# Tuning a minibinder against a Rieske domain protein

An arginine sits in a loop of the target, a Rieske domain-containing protein from Chloroflexota, flanked by a histidine and a lysine. A helical minibinder of 67 residues lies across this loop. All structures and binding outcomes here are computed, reflecting a model's assessment of the interface rather than measurements.

Target sequence: MKSLLGICETKRLNPDLWSLEDKQKIRVKLTETAGLFANQKGVYLTGKGLHRPILLVKTDDGRYLAFTNRCTHLGHRKLDPVPGKPVLRCCSMNHSTFDYEGKWLTGPARHPLSRHEVEQSNGDLLIKL

Starting binder: QSMRELLQQLSIEEIKIVLNSYIDDYVEYMGGSPRALAVKKAYAEKMKKAKTQEELIQLLEEHVKNN

Each design is made from, and compared with, the best design so far. Substitutions carry forward only where stated.

## Design 1: Glu45→Lys

Binder Glu45, in helix 3, has no lasting contact with the target. What does reversing its charge do?

Result: Predicted binding is about the same. Lysine also stays clear of the target, which probably explains the tolerance.

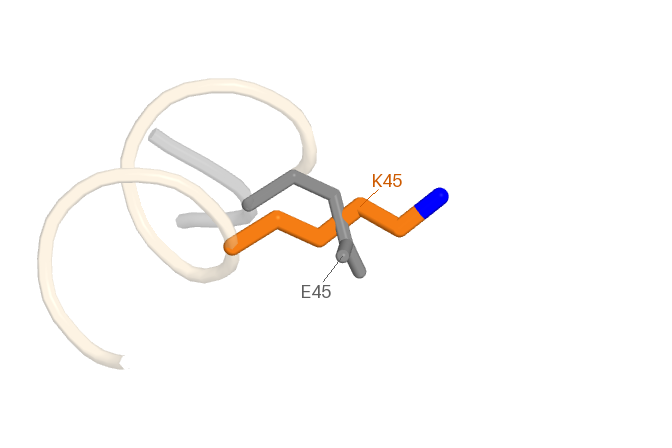
Glu45→Lys, with the old side chain gray and the new one orange; target residues, blue in close-ups, are too distant to appear. Throughout, dashed lines are the polar contacts of just the one model drawn; the description keeps to bonds found in a majority of the models.

## Design 2: Gln58→Lys

Binder Gln58, in helix 4, also lies off the interface. Does a positive charge here matter?

Result: The model sees little difference. Lysine finds no steady partner on the target.

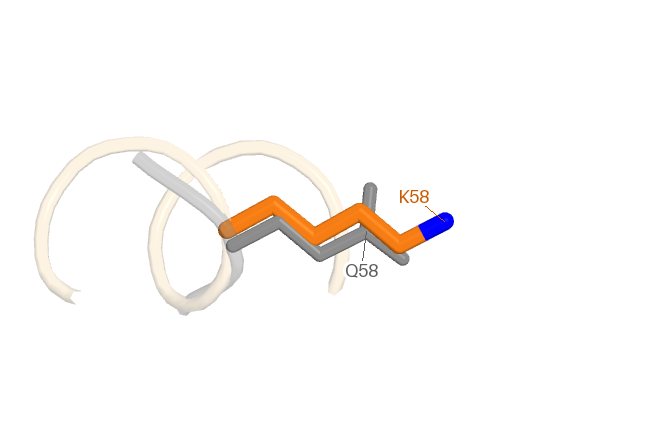
Gln58→Lys, with no target residue near enough to draw.

## Design 3: Leu6→Phe

Binder Leu6, in helix 1, rests against target Met93 and Asn94. How does an aromatic ring fare?

Result: Binding is predicted to hold steady. Phenylalanine keeps the Met93 contact but loses Asn94. Binder Gln1 reaches target Met93 as binder Leu7 and Val18 leave it, and binder Ile17 meets target Leu5. These shifts may cancel out.

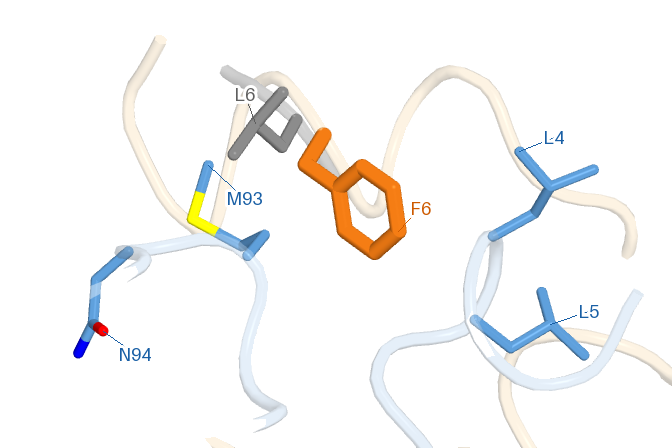
Leu6→Phe beside target Leu4, Leu5, Met93 and Asn94.

## Design 4: Leu7→Pro / Ile17→Lys / Gly31→Lys

Binder Leu7, in helix 1, contacts target Met93. Ile17, in helix 2, grazes target Leu5 and Ile7, and loop residue Gly31 brushes target His51. What follows from a proline and two lysines?

Result: The combination is predicted to weaken binding greatly. The model cannot place the binder reliably. Proline may disrupt helix 1, and the lysines may suit their neighbours poorly, but the effects cannot be separated.

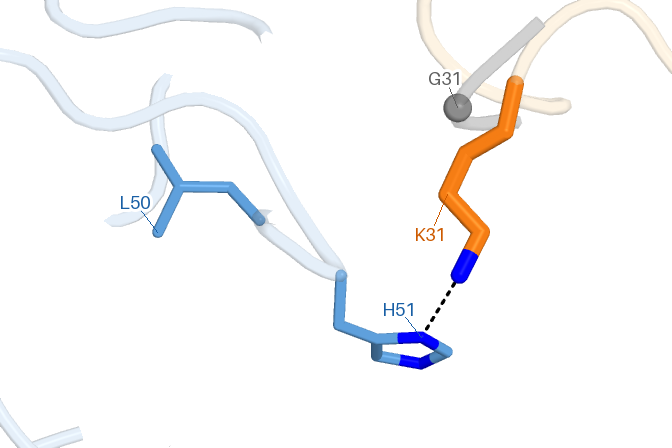
Gly31→Lys near target Leu50 and His51.

## Design 5: Met3→Arg

Binder Met3, in helix 1, only skims target Met93 and Asn94. Does arginine change the picture?

Result: By the model, this design is about as likely to bind. Arginine brushes the same residues and target His73, apparently too lightly to matter. Binder Val64 adds a contact with target Leu74.

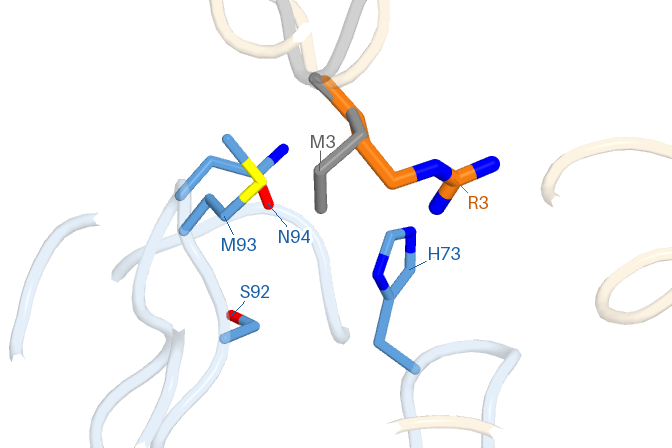
Met3→Arg near target His73, Met93 and Asn94.

## Design 6: Leu10→Arg / Asp25→Leu / Asn67→Met

Binder loop residue Leu10 lies against target Leu5 and Met93. Asp25, in helix 2, forms salt bridges with target Arg77 and Lys78, and terminal Asn67 has a backbone hydrogen bond with target His76. What happens when all three change character?

Result: Predicted binding diminishes sharply. No dependable arrangement of the complex emerges. Leucine cannot form salt bridges, and arginine brings charge to a nonpolar patch; either could contribute, as could the methionine.

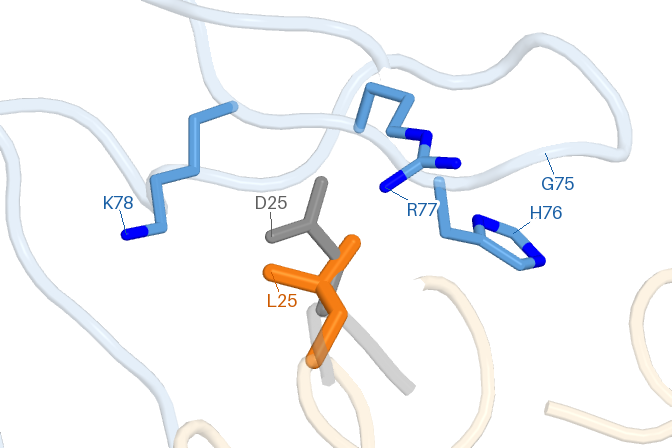
Asp25→Leu facing target His76, Arg77 and Lys78.

## Design 7: Glu14→Asp

Binder Glu14, early in helix 2, lightly touches target Met1 and Leu5. What does a shorter acid do?

Result: Expected binding hardly moves. Aspartate and binder Ile17 both settle against target Leu5, without evident benefit.

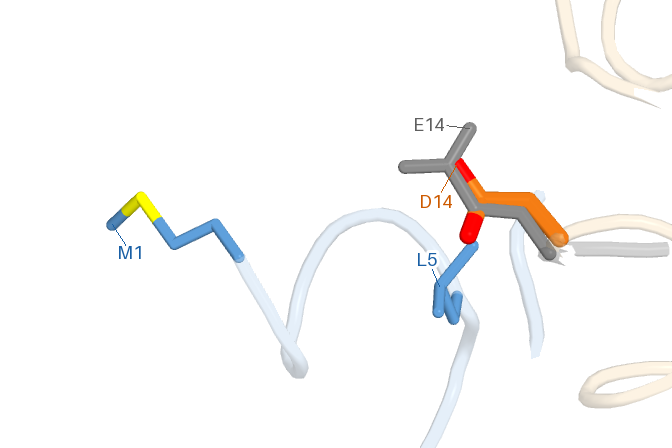
Glu14→Asp beside target Met1 and Leu5.

## Design 8: Tyr29→Phe

Binder Tyr29, in helix 2, nestles among target Arg52, Pro53, Arg70 and His76, with side-chain and backbone hydrogen bonds to Arg52. Does its hydroxyl matter?

Result: Removing it leaves predicted binding much as it was. The side-chain hydrogen bond disappears, as does binder Asp25's packing against target Arg77. The ring's contacts and the backbone bond persist, suggesting that they suffice.

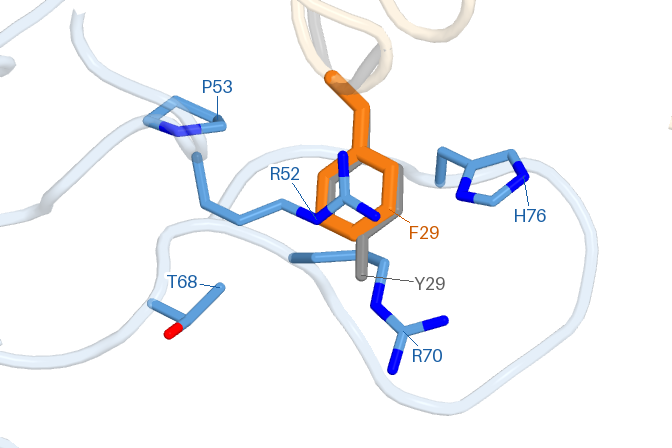
Tyr29→Phe among target Arg52, Pro53, Arg70 and His76.

## Design 9: Val64→Thr

Binder Val64, in helix 4, sits against target Gly75. How does a polar residue of similar shape compare?

Result: The two are about equal in modelled binding. Threonine keeps the contact, so shape may matter more than polarity here.

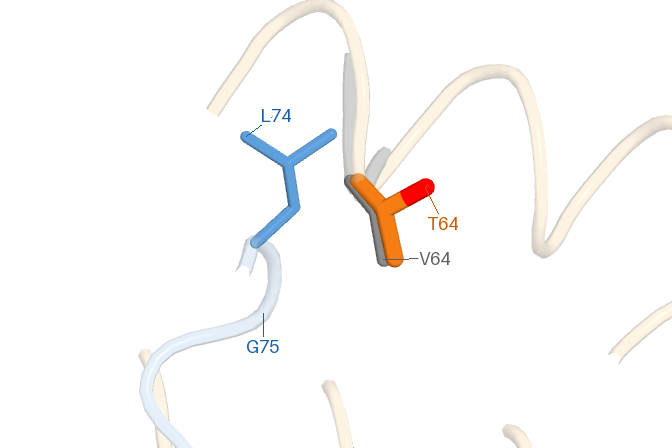
Val64→Thr next to target Leu74 and Gly75.

## Design 10: Gly31→Ala

Binder Gly31, in the loop after helix 2, just reaches target His51. What does adding a methyl group do?

Result: Alanine is predicted to strengthen binding and is carried forward. It only grazes target Leu50 and His51, while binder Val18 loses target Met93, so contacts do not readily explain the gain. Alanine may steady the loop by limiting backbone flexibility.

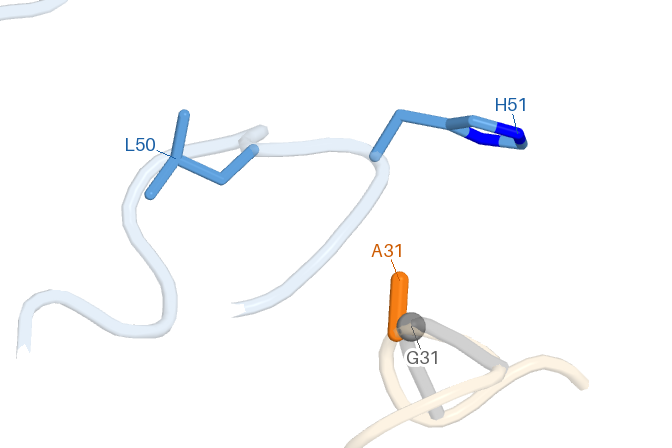
Gly31→Ala near target Leu50 and His51.

## Design 11: Ser21→Glu

Binder Ser21, midway along helix 2, hydrogen-bonds to target Arg77. What comes of placing an acid there?

Result: The substitution is predicted to boost binding, and it joins Ala31 in the best design so far. Glutamate touches target Ile7 and forms a salt bridge with Arg77, a plausible source of the gain. Binder Glu14 and Ile17 now meet target Leu5, and binder Val18 regains target Met93, although binder Tyr29 and Asn67 release target His76.

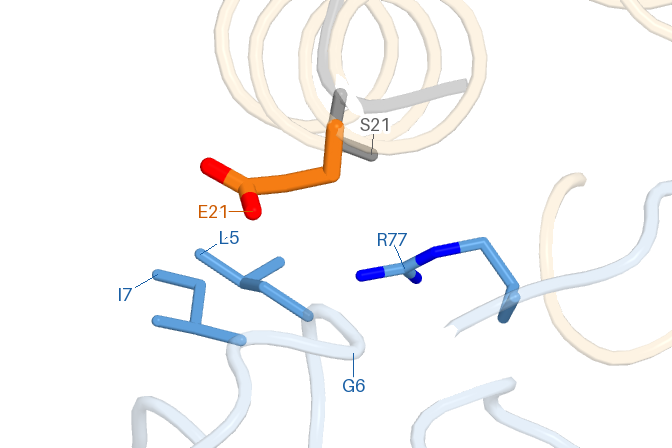
Ser21→Glu with target Leu5, Ile7 and Arg77.

## Design 12: Glu28→Tyr

Binder Glu28, late in helix 2, contacts target Thr46 and Pro53 and forms a salt bridge with target Lys78. How does tyrosine fare in its place?

Result: This design is far less likely to bind, by the model. Tyrosine lies against all three residues and hydrogen-bonds to target Asn69, but the salt bridge is gone. That loss may be costly in this particular sequence, though the contacts alone do not explain so large a drop.

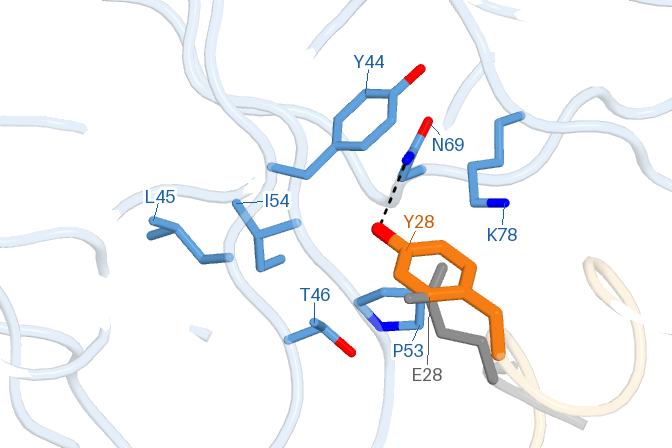
Glu28→Tyr among target Thr46, Pro53, Asn69 and Lys78.

## Design 13: Ile17→Tyr / Val18→Lys / Glu28→Lys

In binder helix 2, Ile17 touches target Leu5, Val18 touches target Leu5 and Met93, and Glu28 pairs with target Lys78. What do a ring and two positive charges bring?

Result: The trio is predicted to diminish binding severely. The binder's placement becomes uncertain. Binder Lys28 may repel target Lys78, and binder Lys18 may bury a charge, but no single cause is isolated.

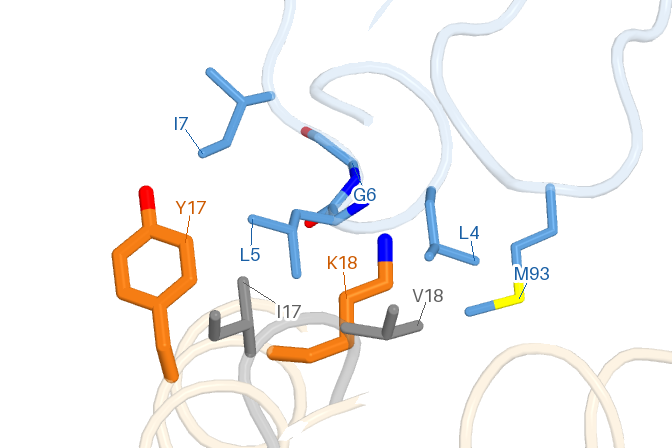
Ile17→Tyr / Val18→Lys near target Leu4, Leu5, Ile7 and Met93.

## Design 14: Leu7→His / Tyr22→Arg / Glu28→Pro

Binder Leu7 meets target Met93, Tyr22 in helix 2 lies over target Gly75 and Arg77, and Glu28 bridges to target Lys78. How does the interface respond to replacing them?

Result: Modelled binding weakens drastically, and no trustworthy complex results. Possible reasons include repulsion between the new arginine and target Arg77, and a proline that removes a salt bridge while straining the helix. Each substitution's share is unknown.

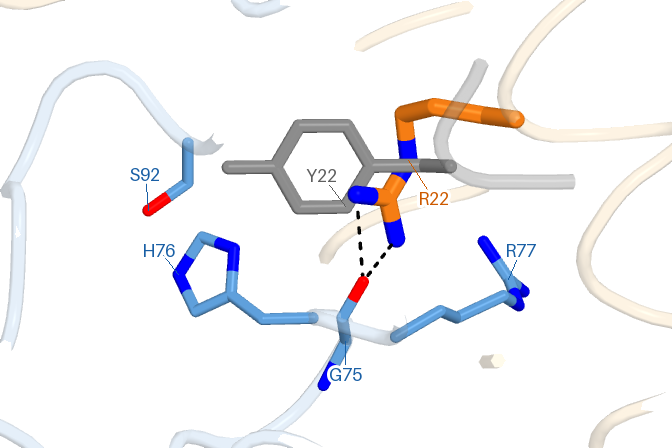
Tyr22→Arg facing target Gly75, His76 and Arg77.

## Design 15: Glu14→Ile / Glu21→Ser / Glu28→Tyr

Binder Glu14 rests on target Leu5, while Glu21 and Glu28 pair with target Arg77 and Lys78, respectively. What happens when helix 2 exchanges these acids for neutral residues?

Result: Together they are predicted to strengthen binding, and all three are kept. Ile14 has no stable contact. Ser21 hydrogen-bonds to target Arg77 and the backbone of target Leu5. Tyr28 hydrogen-bonds to target Thr46 as well as Asn69, lying against Pro53 and Lys78.

Elsewhere, binder Val18 moves from target Leu5 to Leu4, binder Leu10 leaves target Leu5 and Met93, and binder Asn67 gains a backbone hydrogen bond with target Arg70. The same tyrosine fares badly in design 12, so its effect depends on position 14, position 21 or both, perhaps because the helix seats differently.

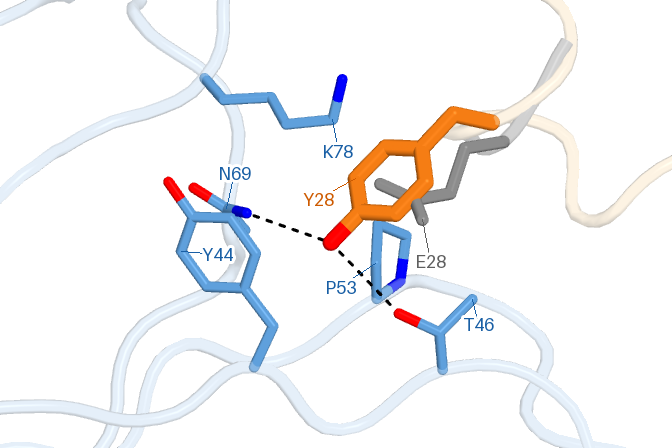
Glu28→Tyr with target Tyr44, Thr46, Pro53, Asn69 and Lys78.

## Design 16: Ala31→Lys

Binder Ala31 brushes target Leu50 and His51. What does a long, charged side chain do in this loop?

Result: Lysine is predicted to weaken binding greatly. It grazes only Leu50, while binder Tyr28 loses target Asn69 and binder Asn67 loses its bond with target Arg70. Its bulk, or its charge near target Arg52, may unsettle the fit. It may also have contributed in design 4.

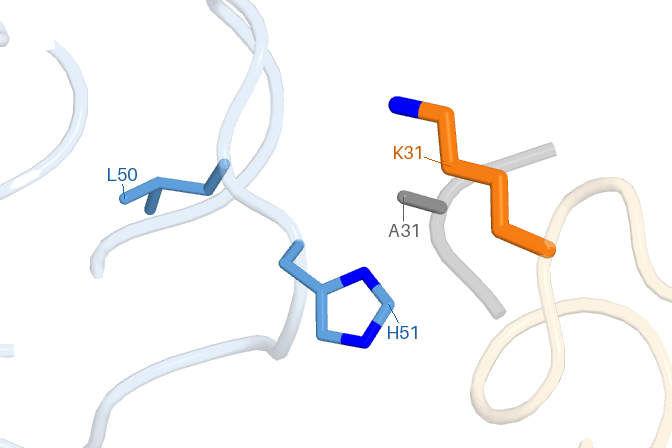
Ala31→Lys near target Leu50 and His51.

## What this target wants from a binder

Design 15 is the best overall, with far stronger predicted binding than the start. Its net substitutions are Glu14→Ile / Glu28→Tyr / Gly31→Ala.

Final binder: QSMRELLQQLSIEIIKIVLNSYIDDYVYYMAGSPRALAVKKAYAEKMKKAKTQEELIQLLEEHVKNN

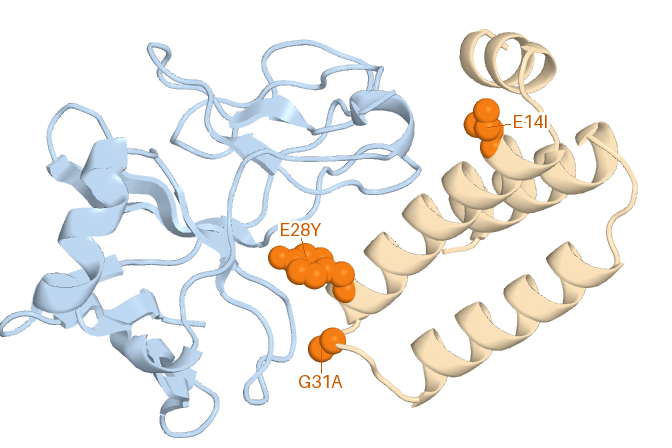
The final complex, with the target pale blue, the binder pale orange and side chains that differ from the start as orange spheres.

The predictions favor an interface carried by binder helix 2. Its Asp25 offers an acid to target Arg77 and Lys78, its Tyr22 covers target Gly75 and Arg77, and an aromatic ring at position 29 lies against target Arg52 and Arg70. Nonpolar binder Leu6, Ile17 and Val18 meet target Met93, Leu5 and Leu4, respectively.

Binder positions 14, 21 and 28 are best chosen together. Glutamate beats serine at 21 when the other two are glutamates, but the model prefers Ile14 with hydrogen-bonding Ser21 and Tyr28. At binder position 31, it favors a small alanine.

The predictions disfavor lysine at 31, and Tyr28 alongside binder Glu14 and Glu21. Less certainly, since these appear only in combinations, they argue against helical prolines, removing Asp25, and placing positive charges against the target's basic loop or nonpolar patch.